Minibinder design against a phage tail completion protein

The binder covers one face of a β-sheet, its edge strand and a nearby proline-rich loop on a tail completion protein from unclassified Caudoviricetes. All structures and binding effects here are inferred by computation, not observed.

Target sequence (possibly a single domain): MDRRLALHEKLLEILGSDKVYYQPLPSFKLSYPCIVYERHPGDPMYADNLKYIKANRFQVTLIARHPEDPTRTKIEDLLFSRHESRLVADNLYHDIFDVYY

Starting binder, 94 residues: NNYSIEKVSLEAEEDKLYVKDENGNRIATLQAKDDDIEVTPDEDSSLSKLELFMIPIRIIFLARDEGFKVDKMKSKEGMEEMVKVLQKKIKELQ

Modelled complex:
């Protein structure tokens, strides 16, 4: 199974809506809450197959109006997910995750 | 990569990080507030809303990959060190 498609299906389940976007164009208009994600060339994790692990690294961003949107903890609960930072702009909370899937 | 940072430049001023476009115009200011990063878009920016937050997000991911955490943004010295490294990495994308 394509790992990006598998992650996409998982993020749809986590969010509970269809507002999951893979690498949207800059002109795309979002509605909230939503998840935006992309592939990220990652630092190699220490593992037996570093090449495979690096190719399956994703930058996942949850964007929500509520600072305690429950989706954040569901993304954190993914097996290889790390919350990197929260950016606050325009009363929107952008929670950024480093995800290996 | 839909949100290219290859043409932006960064400027440190005390504990503020200014993001500038290829013409040197400020497009956003990043500042640490406790454990969060506050992003203040420039009033005159012509960038789309998506660009205005995805560019800072890409910058923060780059910073994290280089080992910089939000506490590095809370001092003049830490910010200058971070911006120097990030600016070099952004140049390598070009």
């Amino acid at each position: 199974m394509d790992r990006r498609l598998a992650l996409h299906e998982k993020l749809l389940e986590i969010l509970g809506s269809d507002k999951v976007y893979y690498q949207p164009l800059p002109s795309f208009k979002l509605s909230y809450p939503c998840i935006v994600y992309e592939r990220h060339p990652g630092d190699p994790m220490y593992a037996d197959n570093l090449k495979y692990i690096k190719a399956n690294r994703f930058q996942v961003t949850l964007i929500a109006r509520h600072p305690e949107d429950p989706t954040r903890t569901k993304i954190e609960d993914l097996l290889f997910s790390r919350h990197e930072s929260r950016l606050v702009a325009d009363n929107l909370y952008h929670d950024i995750f480093d995800v290996y899937y | 990569n839909n949100y290219s940072i290859e043409k932006v430049s960064l400027e440190a001023e005390e504990d503020k990080l200014y993001v500038k476009d290829e013409n040197g115009n400020r497009i956003a200011t990043l500042q640490a507030k406790d454990d969060d990063i506050e992003v203040t878009p420039d009033e005159d920016s012509s960038l789309s809303k998506l660009e205005l937050f995805m560019i800072p997000i890409r910058i923060i991911f780059l910073a994290r990959d280089e080992g910089f955490k939000v506490d590095k943004m809370k001092s003049k010295e830490g910010m200058e060190e971070m911006v120097k490294v990030l600016q070099k990495k952004i140049k390598e994308l070009q």

In the starting model, the binder's fourth strand pairs with the target's edge strand at Arg86 and Val88. Its first helix lies across the sheet, and its N-terminus meets the loop around target Pro24 and Pro26. Each variant is built on the baseline, the best design so far.

1. E38Q removes the charge from binder Glu38, a strand residue that grazes target Val88. The variant's predicted binding falls far below the baseline's. No reliable pose emerges, and the glutamate's slight contact does not explain why.

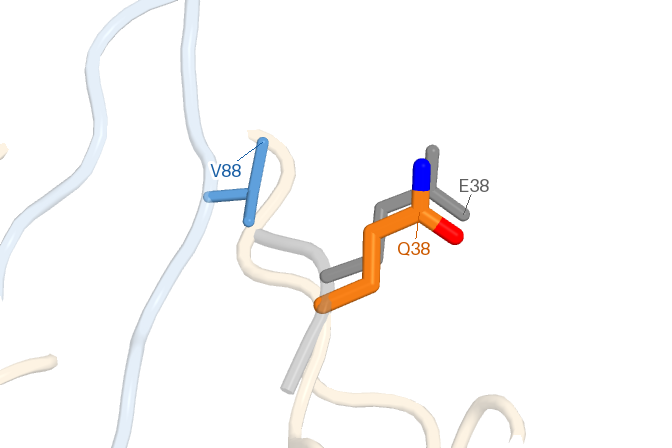
E38Q overlaid on the baseline pose near target Val88, with the old side chain gray, the new one orange and target residues blue. In every panel, a dashed line is a polar contact in that particular model; only those that persist from model to model count as bonds in the text.

2. R58K replaces binder Arg58, a helix residue salt-bridged to target Glu38. Predicted binding after R58K is stronger, and this becomes the baseline. Lysine keeps the bridge, binder Tyr3 gains a hydrogen bond to the target's Leu25 backbone, and binder Phe61 trades target Phe97 for Arg57. The slimmer cation may let its neighbors settle better.

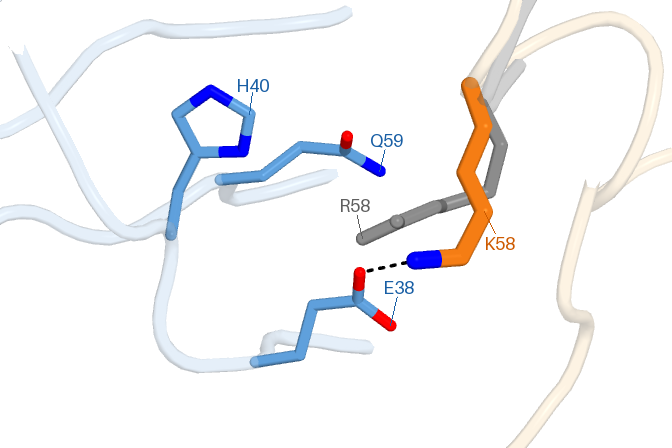
R58K with target Glu38, His40 and Gln59.

3. D65E lengthens binder Asp65, which hydrogen-bonds to target His40, pairs with Arg57 and sits near the like-charged Asp98. Following D65E, the binder is expected to bind about as strongly as before, so the baseline stays. Glutamate keeps both bonds, packs against His40 and avoids Asp98, apparently for little net benefit.

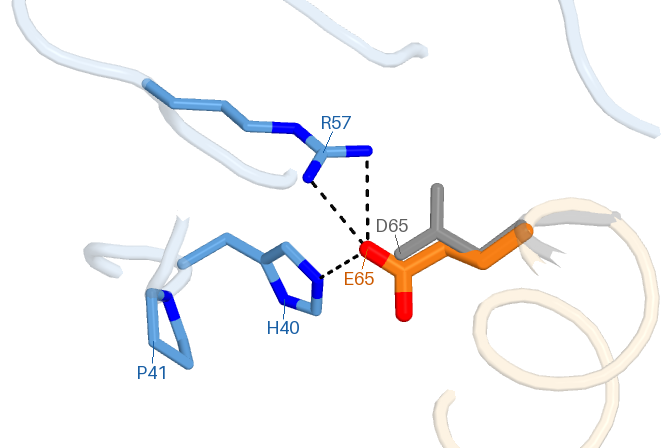
D65E with target His40, Pro41 and Arg57.

4. P56K replaces binder Pro56, a helix residue in marginal contact with target Leu87. The variant greatly underperforms the baseline in predicted binding. Its placement is uncertain; a long, charged side chain may fit poorly beside this hydrophobic patch.

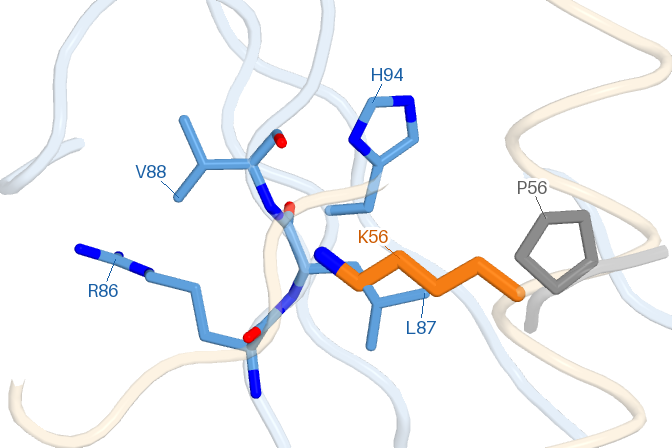
P56K overlaid on the baseline pose, with target Arg86, Leu87, Val88 and His94.

5. D36F and R64M come together. Binder Asp36 rests on target Arg86 and Val88, while binder Arg64 lies against target Glu84 and hydrogen-bonds to its backbone and to Ser85. Modelled binding after the pair is weaker. Both new residues keep the packing, but position 64 loses its hydrogen bonds, and binder Asp65 loses its bond to target His40. Those losses may matter, though the two replacements cannot be separated.

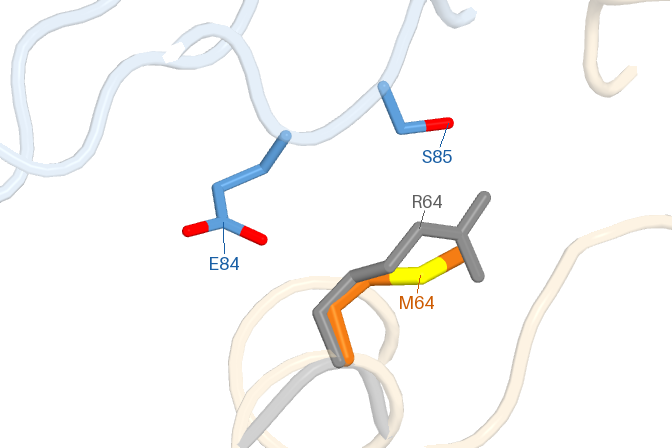
R64M with target Glu84 and Ser85.

6. I57L moves the branch point of binder Ile57, which sits against target Leu87, His94 and Ile96. Following I57L, the binder is predicted to bind far more weakly. No dependable pose is found. Since the two residues are the same size, shape is the likely problem.

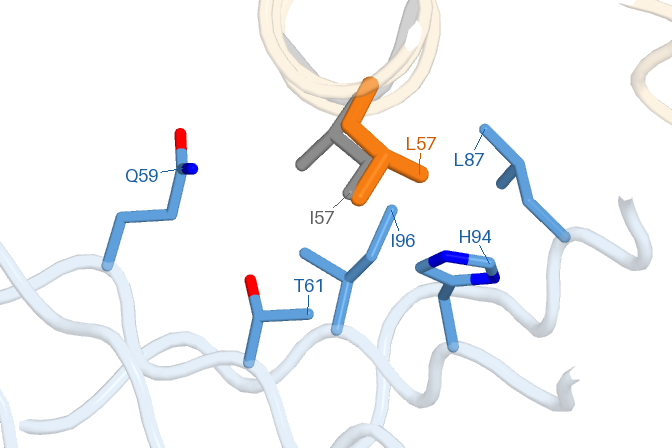
I57L overlaid on the baseline pose, with target Gln59, Thr61, Leu87, His94 and Ile96.

7. P56M puts methionine in place of binder Pro56, at the fringe of target Leu87. The variant underperforms the baseline in predicted binding. Methionine still only brushes Leu87. Binder Met54 gains target Glu38 and binder Ile57 trades Leu87 for Thr61, while binder Asn2 and Tyr3 each lose a hydrogen bond to the target loop. Removing proline may shift the helix.

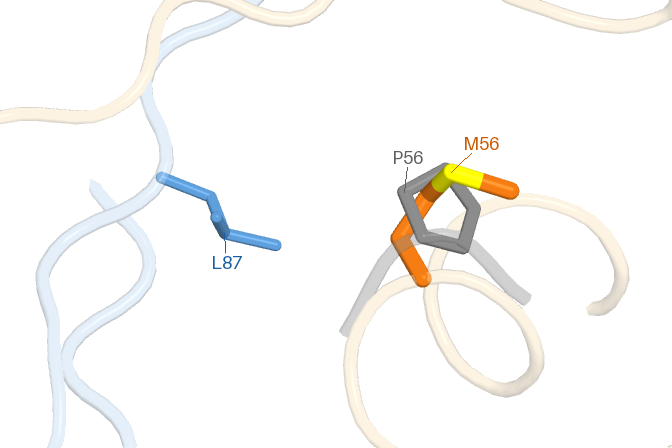
P56M with target Leu87.

8. I37L replaces binder Ile37, which contacts target Leu87 and pairs through its backbone with Arg86 and Val88. Computed binding after I37L is much weaker, with no trustworthy pose. Isoleucine's β-branched side chain favors strands more than leucine's does, which may support the pairing.

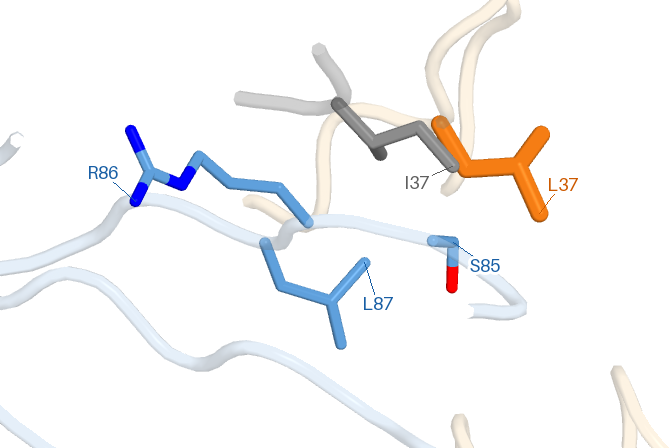
I37L with target Ser85, Arg86 and Leu87.

9. R64L puts a hydrophobic residue in place of binder Arg64, the hydrogen-bond donor to target Glu84 and Ser85. Following R64L, the binder is expected to bind much more weakly. The complex cannot be modelled with confidence, plausibly because leucine's side chain can make neither bond.

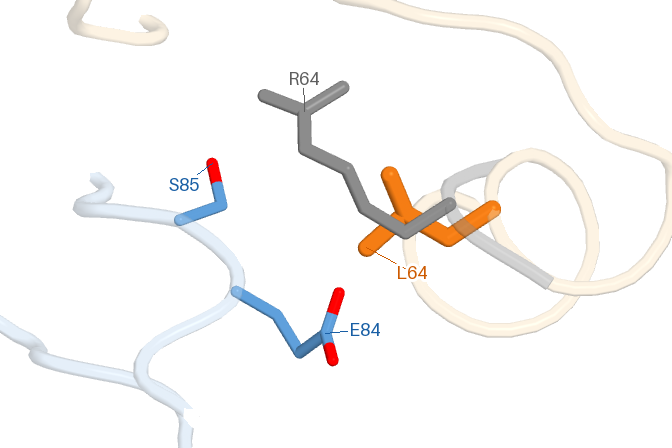
R64L with target Glu84 and Ser85.

10. R64Q gives the same binder position, facing target Glu84 and Ser85, a neutral polar side chain. The variant's predicted binding trails the baseline's. Glutamine keeps the Glu84 contacts but misses Ser85, and binder Phe61 leaves Glu84. All three replacements at this position suggest that arginine's reach, donors and charge are useful.

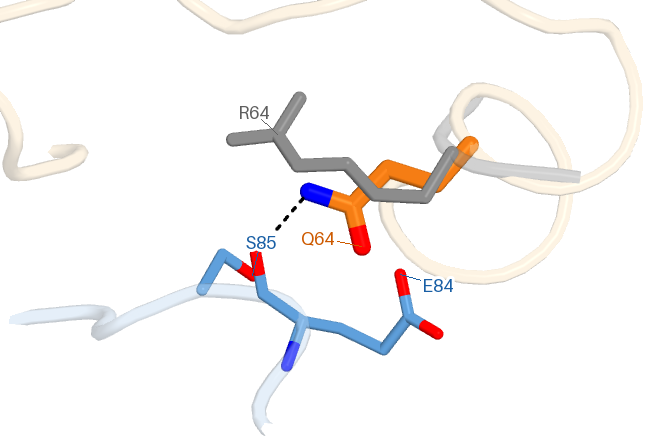
R64Q with target Glu84 and Ser85.

11. F61H replaces binder Phe61, whose ring lies among target His40, Arg57, Gln59, Glu84, Ile96 and Asp98. Predicted binding after F61H is far weaker. Histidine hydrogen-bonds to His40 and Arg57 but loses Ile96, and binder Asn2 and Tyr3 each lose a bond to the target loop. Despite its polar rim, this site seems to need a larger, nonpolar ring.

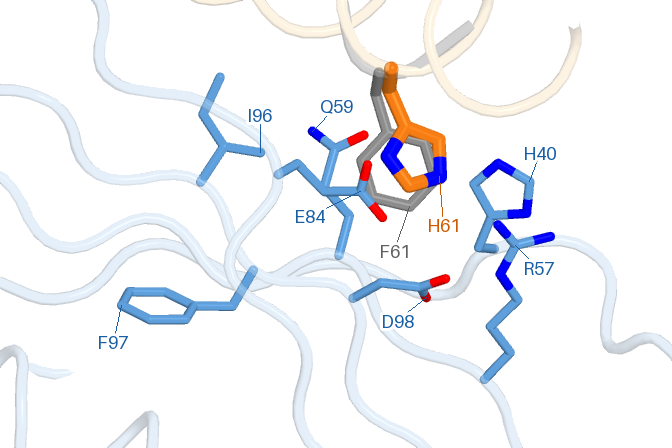
F61H with target His40, Arg57, Gln59, Glu84, Ile96, Phe97 and Asp98.

12. Y3R replaces binder Tyr3, which rests on target Pro26 and hydrogen-bonds to the backbone of Pro24 and Leu25. Following Y3R, the binder is predicted to bind more weakly. Arginine only skims Pro26 and makes neither bond, and the bonds from binder Asn2 to target Pro24 and binder Asp65 to target His40 also go. An aromatic ring probably suits the proline surface better.

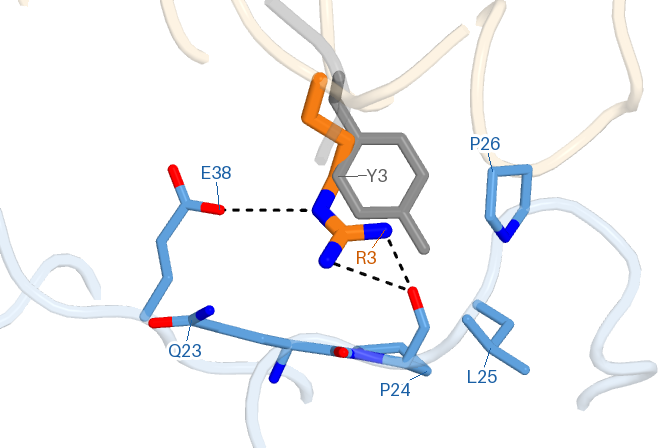
Y3R with target Gln23, Pro24, Leu25, Pro26 and Glu38.

13. N2Q and F53W enlarge two binder residues. Asn2 hydrogen-bonds to the backbone of target Gln23 and Pro24, and Phe53 lies against target His94. The variant's predicted binding is far poorer than the baseline's, and its pose is unresolved. Glutamine may overreach or tryptophan may crowd the sheet, but neither is tested alone.

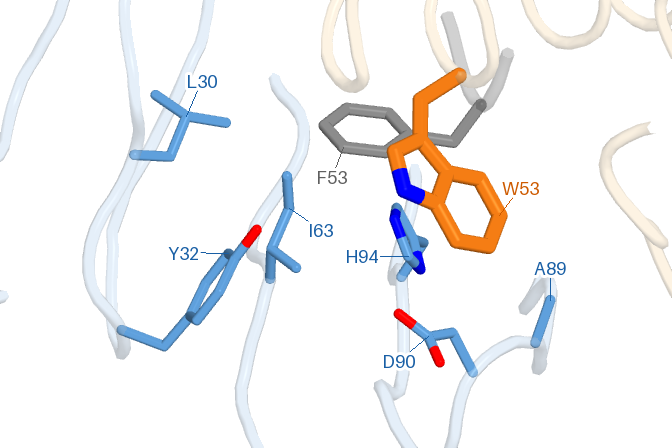
F53W with target Leu30, Tyr32, Ile63, Ala89, Asp90 and His94.

14. I57V trims one carbon from binder Ile57, which contacts target Leu87, His94 and Ile96. Modelled binding after I57V is stronger, and this becomes the baseline. Valine keeps Ile96, gives up the other two and meets target Thr61. Taken with I57L, this suggests a tight site that prefers a compact, β-branched residue.

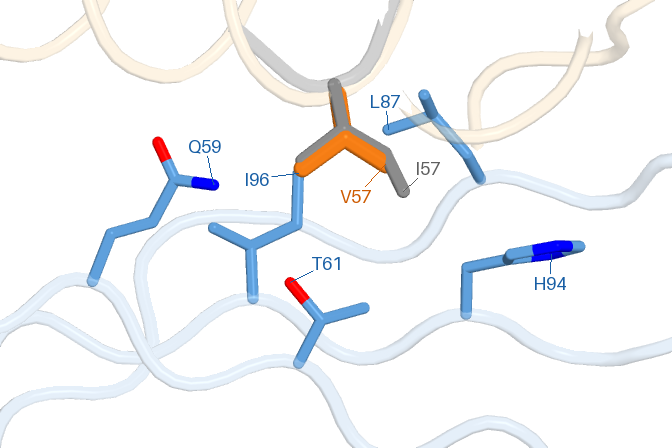
I57V with target Gln59, Thr61, Leu87, His94 and Ile96.

15. P56M is made on the baseline that carries Val57, where binder Pro56 still grazes target Leu87. Following P56M, the binder is expected to bind far more weakly. Methionine again gains little contact. Binder Asp36 picks up target Val88 and binder Lys49 pairs with target Asp90, but binder Leu50 leaves target Leu30, and binder Phe53 swaps target Ala89 and Leu92 for Val36. Proline may matter mainly for positioning the helix.

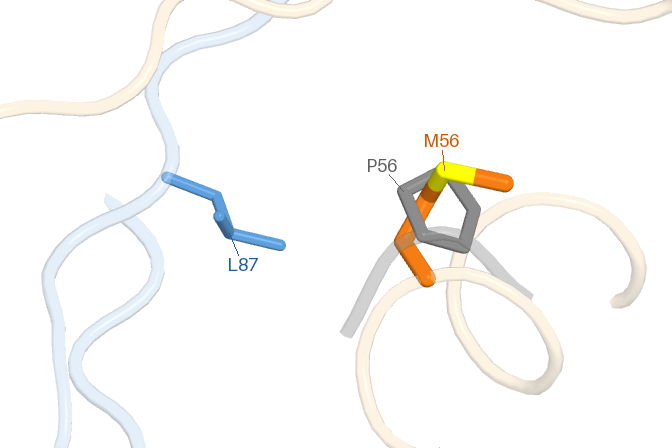
P56M with target Leu87.

16. P41F and D65E come together. Binder Pro41, on the pairing strand, lightly touches target Asp90, while binder Asp65 pairs with target Arg57 close to Asp98. The variant outperforms the baseline in predicted binding and replaces it. Phe41 lies against target Ala89 and Asp90, and Glu65 keeps the salt bridge and adds target His40. Binder Lys49 also pairs with target Asp90, and binder Phe53 reaches target Tyr32. D65E alone made little difference on an earlier baseline, which hints at a role for Phe41, but P41F is never isolated.

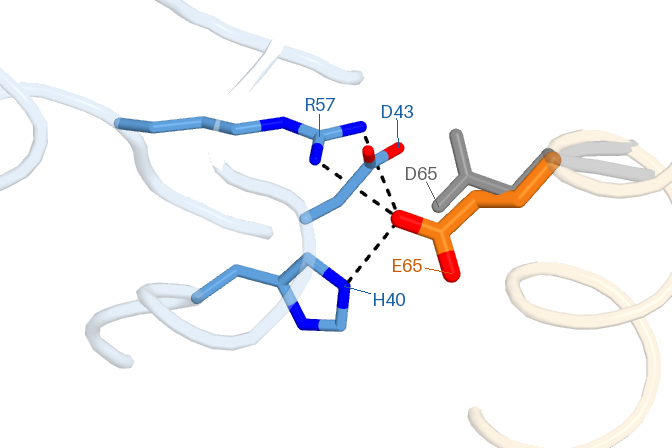
D65E with target His40, Asp43 and Arg57.

The best design carries P41F, I57V, R58K and D65E. It has a confidently modelled interface and is predicted to bind far better than the starting binder.

Final sequence: NNYSIEKVSLEAEEDKLYVKDENGNRIATLQAKDDDIEVTFDEDSSLSKLELFMIPVKIIFLAREEGFKVDKMKSKEGMEEMVKVLQKKIKELQ

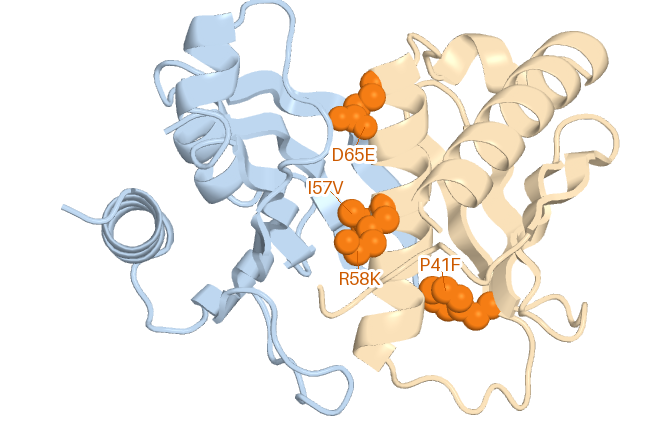
The final complex, with the target pale blue, the binder pale orange and side chains that differ from the start as orange spheres.

Against this target, the predictions favor a strand paired with target Arg86 and Val88 through binder Ile37 and Val39, beside a helix that fits the sheet closely. On that helix they favor a small β-branched residue at 57, against target Thr61 and Ile96, and phenylalanine at 61. Binder Leu50, Phe53, Met54 and Ile60 supply further nonpolar packing, and Tyr3 holds the target's proline-rich loop.

The favored polar residues are lysine at binder 58 for target Glu38, arginine at 64 for target Glu84 and Ser85, and an acid at 65 for target Arg57. Phenylalanine at 41 with glutamate at 65 is favored as a pair.

The predictions argue against leucine at binder 37 or 57, histidine at 61, arginine at 3, neutral residues at 64, and N2Q combined with F53W. They also favor keeping binder Glu38 and Pro56, even though both have little direct contact with the target.